# Varying a minibinder along a strand of LptA

The starting design is an 87-residue minibinder that sits along a strand of LptA, a lipopolysaccharide export protein from Pseudomonadota.

Target sequence: MAHAASRDEDEPIRVDARSVEANDKTGTVVYSGDVLVEQGRLSIQADRIEITARKGKTELVRATGKPAKLRQRSNDDRGEIRAEAGRVDYHVSLRKVDLVGHVALRRGEDLFTADVLHYDLDSKSLNAAGDEKSDGRVHAVIQPKKPGEPAPRP

Starting binder: MKLRARVIVERNPDGTFDVTYYLSDGRTLTATSPEGMSLSRQFRAIRRALKEAFPGYADDPFLIRGERDPDADTTTYFVELERLDDN

Predicted starting complex, target first:
Amino acid sequence: MAHAASRDEDEPIRVDARSVEANDKTGTVVYSGDVLVEQGRLSIQADRIEITARKGKTELVRATGKPAKLRQRSNDDRGEIRAEAGRVDYHVSLRKVDLVGHVALRRGEDLFTADVLHYDLDSKSLNAAGDEKSDGRVHAVIQPKKPGEPAPRP
Amino acid sequence: MKLRARVIVERNPDGTFDVTYYLSDGRTLTATSPEGMSLSRQFRAIRRALKEAFPGYADDPFLIRGERDPDADTTTYFVELERLDDN
Repeated sequence: MAHAASRDEDEPIRVDARSVEANDKTGTVVYSGDVLVEQGRLSIQADRIEITARKGKTELVRATGKPAKLRQRSNDDRGEIRAEAGRVDYHVSLRKVDLVGHVALRRGEDLFTADVLHYDLDSKSLNAAGDEKSDGRVHAVIQPKKPGEPAPRP
Repeated sequence: MKLRARVIVERNPDGTFDVTYYLSDGRTLTATSPEGMSLSRQFRAIRRALKEAFPGYADDPFLIRGERDPDADTTTYFVELERLDDN
């Protein structure tokens, strides 16, 4: 009788910032200045965030910063995801995130770096395929097992 | 024809917000939020309140700009509403 936690995409998107500008002719809303976006367990911090909607639903959250930062909290103690990049593109309905520019992602104690990284919020999988401007590689640093921690699964 | 509004949002010590709308037709409207609001919730609440105050004006196209005072617990919005029937 497991009841899954509420999905992030079903939670309202909340944004705090120093300023906001919306123009229906462009179909976008731009938040600037110490921007924080939250949706359920997902948060994004940036200098600027542009939100695009279609038919009243948010489709894309594009964050830029020096760096932009993403965090996904977890219900269990498998560890949260923390990432930094020059740009974070959150595709809300797809539940996918594209990280671009000097990417660093931590999953627990593991560190992954790349020029471009694609992250799936549901499966927590990573890949670096399909970007013509990068070598397409993910560079990983896997931390040694700490006393009392379970061995990571292969 | 465009209508304009200036909206001032002030945070109270108990964490609630006072919202004052200065409408270009001369009306002043007030509201209080019982709990804190993110900027995006303020933006949506303001848009809804102004749409109700100016029936016949669409939120498409809709221009709103809001800016927090970095030294105060206030946010000021400048809003333009465009008449639907002219499009």

The binder's fourth strand pairs with LptA through backbone hydrogen bonds to target residues Arg18, Val20, Ala22 and Asp24, while its first helix rests against the target's Val15, Val20 and Tyr31. All structures and outcomes here are computed, so experiments could tell a different story.

Each variant carries substitutions in the binder and is compared with the incumbent, the best design so far.

## Tryptophan in place of Ile64

Does a larger side chain suit the fourth strand? This variant underperforms badly in silico. Ile64 pairs with and packs against LptA's Ala22, whereas tryptophan yields no reliable binding pose. Its rings probably crowd the paired strands.

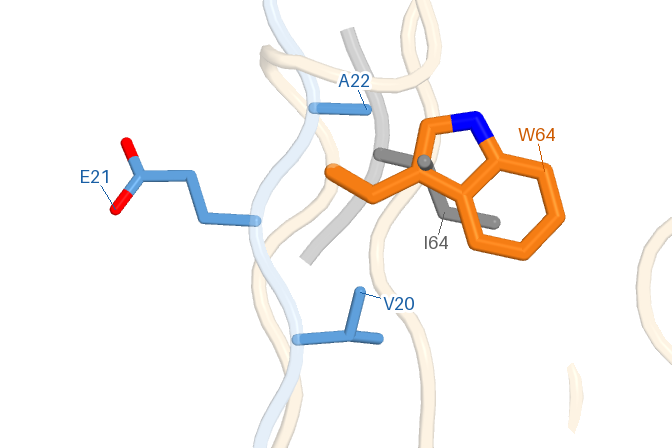
Tryptophan (orange) in place of Ile64 (gray), overlaid on the earlier pose, with LptA's Val20, Glu21 and Ala22 in blue. The close-ups each come from a single predicted structure, whose polar contacts are dashed; a bond that most other predictions lack is treated as absent in the text.

## Lysine in place of Ile64

What about a flexible, charged residue there? Lysine comes out far behind in the prediction, with no convincing placement on the target. Tucking a charge against LptA's Ala22, where isoleucine offers a nonpolar surface, may be costly.

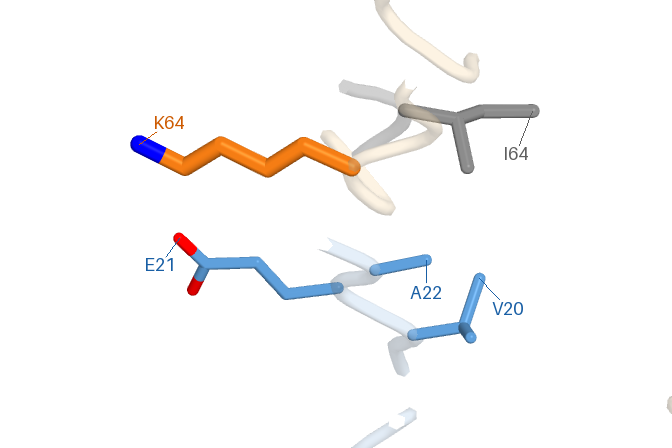
Lysine in place of Ile64, overlaid on the earlier pose beside LptA's Val20, Glu21 and Ala22.

## Glutamate in place of Arg41

What does reversing a charge on the first helix do? It is expected to enhance affinity, and this variant becomes the incumbent. Arg41 sits near LptA's Arg14, another positive residue. Glutamate packs against that arginine and forms a salt bridge, plausibly turning repulsion into attraction.

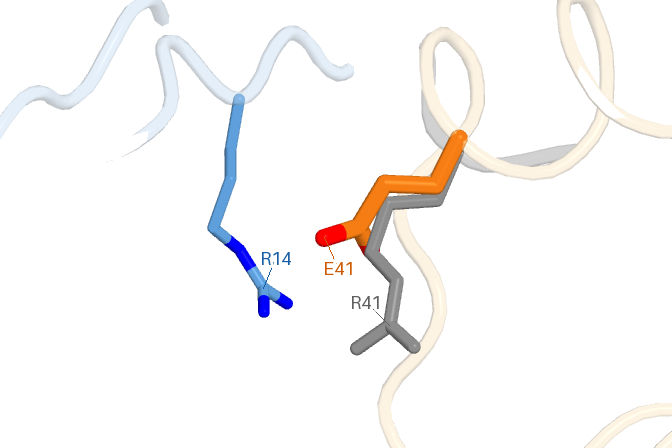
Glutamate in place of Arg41, beside LptA's Arg14.

## Methionine in place of Leu39, alanine in place of Asp60

How do a helix substitution and a loop substitution fare together? The pair outperforms the incumbent by a wide margin in silico, and both carry forward.

Like leucine, methionine nestles against LptA's Ala17, Ser19, Val20 and Tyr31. Position 60 only grazes the target's Asp24 either way, though alanine removes a negative charge near it. Elsewhere, binder Gly36 and Ser40 lose contacts. None of this clearly explains the gain or assigns the credit.

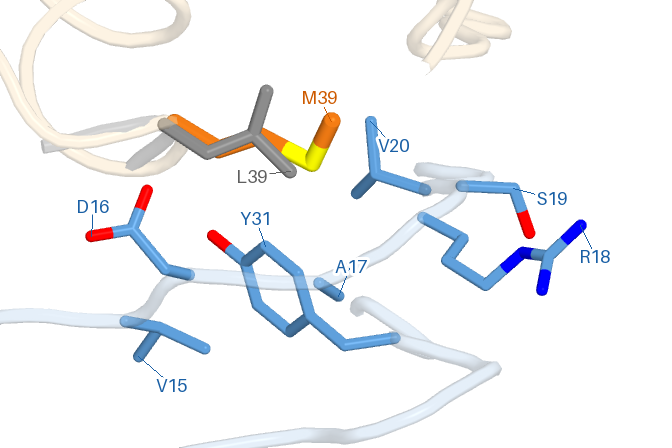
Methionine in place of Leu39, among LptA's Val15 through Val20 and Tyr31.

## Phenylalanine in place of Val19

Does an aromatic ring on the second strand matter? Predicted affinity is about the same, so valine stays. Neither residue keeps a lasting contact with LptA, and the loss of some packing by binder Phe43 and Arg65 has no evident cost.

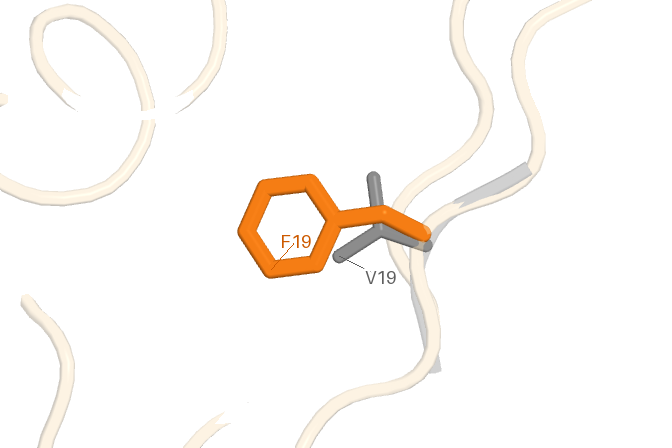
Phenylalanine in place of Val19, with no target residue near enough to draw.

## Valine in place of Glu41, glutamine in place of Glu82

What happens when two acidic residues turn neutral? The change is expected to reduce affinity. Val41 merely brushes LptA's Arg14, and Gln82, on the fifth strand, lets go of the target's Lys25. Each loses a salt bridge, so either or both could be responsible.

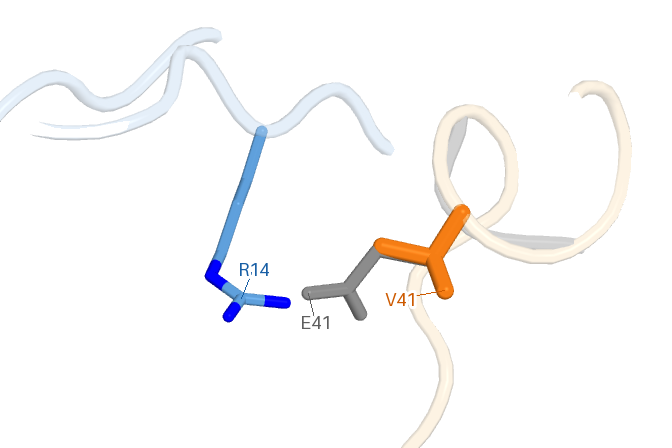
Valine in place of Glu41, beside LptA's Arg14.

## Leucine in place of Met39

How does the original helix residue compare, with Ala60 retained? Leucine comes out behind in the prediction, so methionine contributes in its own right and stays. Both touch the same target residues, leaving the difference unexplained by their contacts. Methionine's longer, flexible chain may follow the surface more closely.

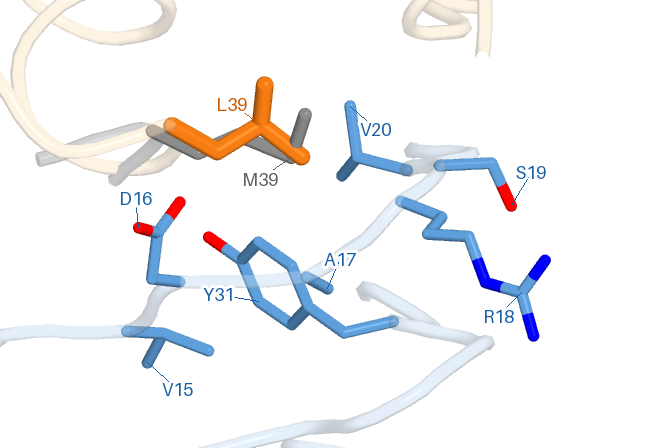
Leucine in place of Met39, among LptA's Val15 through Val20 and Tyr31.

## Leucine in place of Phe43

Does a smaller nonpolar residue suit the next helical turn? Leucine outperforms phenylalanine in silico and joins the incumbent. Packing shifts from LptA's Ala22 and Val29 to its Val20 and Tyr31. The binder's Met39 also touches that pair, so the two side chains may form a more continuous hydrophobic patch.

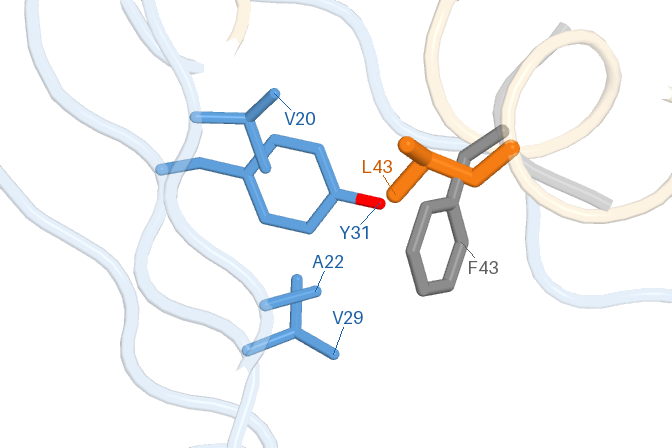
Leucine in place of Phe43, with LptA's Val20, Ala22, Val29 and Tyr31.

## Tryptophan in place of Gly66, histidine in place of Arg68

What do two ring-bearing residues do to the fourth strand? The variant falls far behind in the prediction and has no dependable pose. In the incumbent, Gly66 pairs with LptA's Val20, while Arg68 pairs with the target's Arg18 and forms a salt bridge to its Asp16. Added bulk, lost charge or both could be to blame.

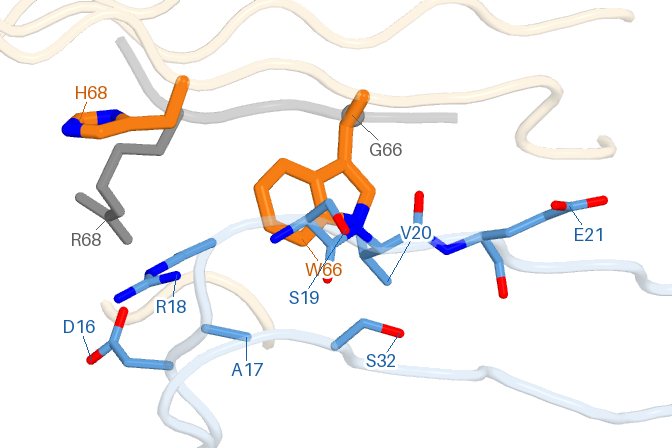
Tryptophan and histidine in place of Gly66 and Arg68, overlaid on the earlier pose near LptA's Asp16 through Glu21 and Ser32.

## Proline in place of Phe62

How does proline fare at the start of that strand? It is expected to reduce affinity sharply, and no trustworthy pose emerges. Phe62 hydrogen-bonds to LptA's Asp24 through its backbone. Proline lacks an amide hydrogen and restricts backbone shape, which likely disrupts the pairing.

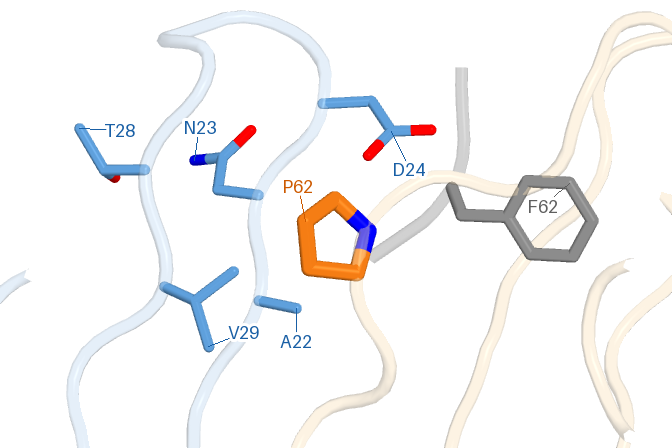
Proline in place of Phe62, overlaid on the earlier pose near LptA's Ala22, Asn23 and Asp24.

## Lysine in place of Arg68

Does the choice of positive residue matter here? The two come out about level in the prediction, and arginine stays. Lysine loses a hydrogen bond to LptA's Ala17 but keeps the pairing with its Arg18 and the salt bridge to its Asp16, which apparently suffice.

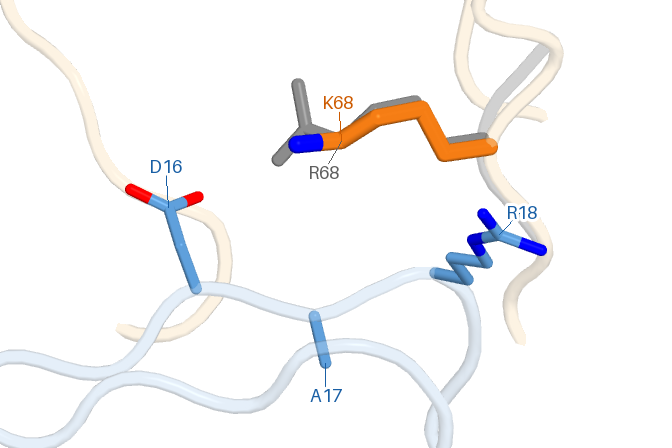
Lysine in place of Arg68, beside LptA's Asp16, Ala17 and Arg18.

## Leucine in place of Met39, proline in place of Glu67

What follows from changing helix and strand together? This variant underperforms heavily in silico, without a credible pose. Glu67 only skims LptA's Arg18 and Ser19, so proline may act by distorting the binder's strand. Leucine alone carries a smaller penalty in an earlier variant, but proline's share is not isolated.

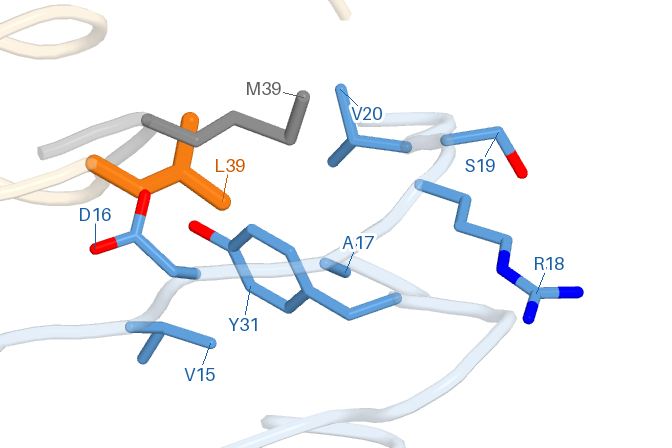
Leucine in place of Met39, overlaid on the earlier pose among LptA's Val15 through Val20 and Tyr31.

## Lysine in place of Arg65

What about exchanging positive residues in mid-strand? Expected affinity is essentially unchanged, and the incumbent stands. Both side chains lie against LptA's Glu21, suggesting that either long, basic residue fits.

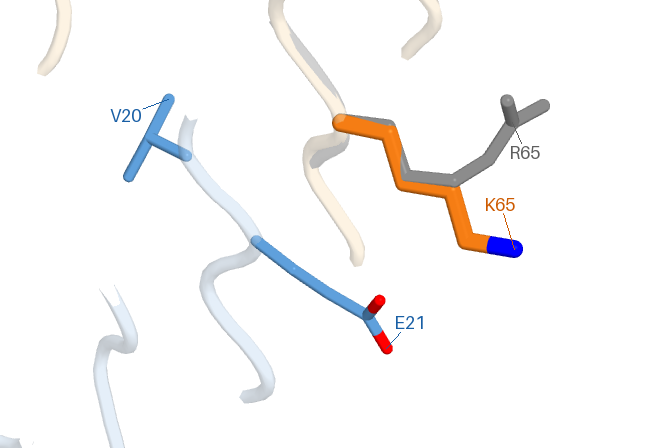
Lysine in place of Arg65, beside LptA's Val20 and Glu21.

## Lysine in place of Glu41, glutamine in place of Ile64

How do a positive helix residue and a polar strand residue combine? They come out far behind in the prediction, leaving the binder's placement uncertain. Lysine would restore positive charge near LptA's Arg14, and glutamine would put a polar group by its Ala22. Either could hurt, judging from earlier variants.

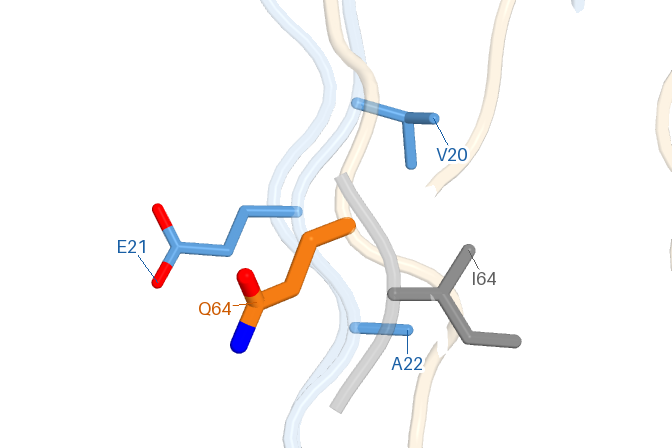
Glutamine in place of Ile64, overlaid on the earlier pose beside LptA's Val20, Glu21 and Ala22.

## Tyrosine in place of Pro61

Does an aromatic residue suit the loop before the fourth strand? It roughly ties in silico, so proline remains. Both rest against LptA's Asp24 and Lys25, and the larger ring finds no new partner.

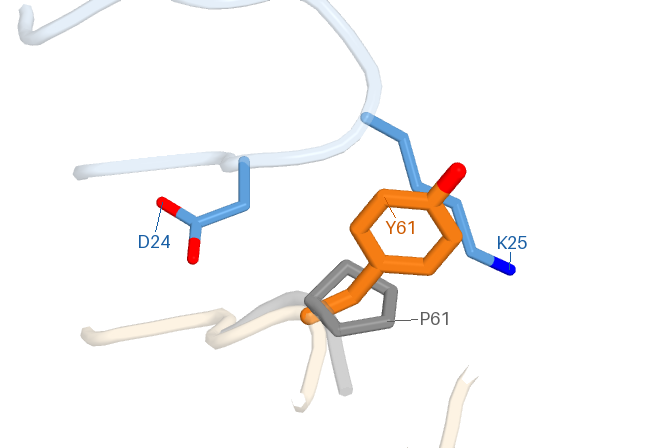
Tyrosine in place of Pro61, beside LptA's Asp24 and Lys25.

## The resulting design and what LptA wants

The best design overall has methionine in place of Leu39, glutamate in place of Arg41, leucine in place of Phe43 and alanine in place of Asp60. It far outperforms the start in silico, with a confidently modelled interface.

Final binder: MKLRARVIVERNPDGTFDVTYYLSDGRTLTATSPEGMSMSEQLRAIRRALKEAFPGYADAPFLIRGERDPDADTTTYFVELERLDDN

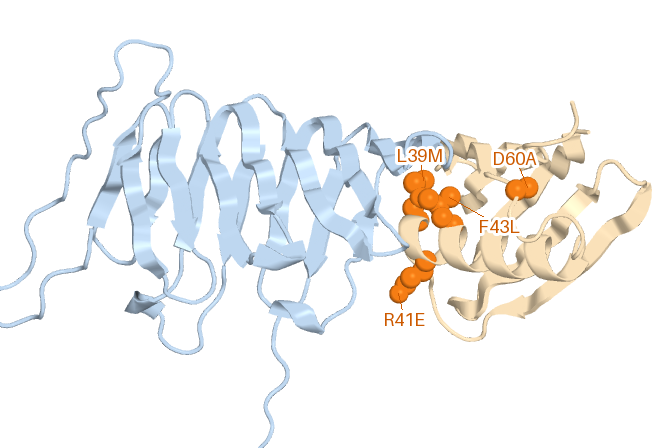
The final complex, with LptA in pale blue, the binder in pale orange and side chains that differ from the start as orange spheres.

The predictions favor a binder whose residues 62, 64, 66 and 68 pair backbone to backbone with LptA's strand. Isoleucine is preferred to bulky or charged residues at 64, while arginine and lysine serve about equally at 65 and 68. Gly66 is best left small, although it is only changed in combination. Both variants with proline in this strand fare poorly.

On the binder's helix, they favor methionine at 39 and leucine at 43 over the target's Val20 and Tyr31, and glutamate at 41 facing its Arg14. Binder Arg47 and Glu82 add modelled salt bridges to the target's Asp24 and Lys25, respectively. The features they suggest avoiding are positive charge at binder position 41, neutralizing Glu41 and Glu82 together, and anything that crowds or bends the pairing strand.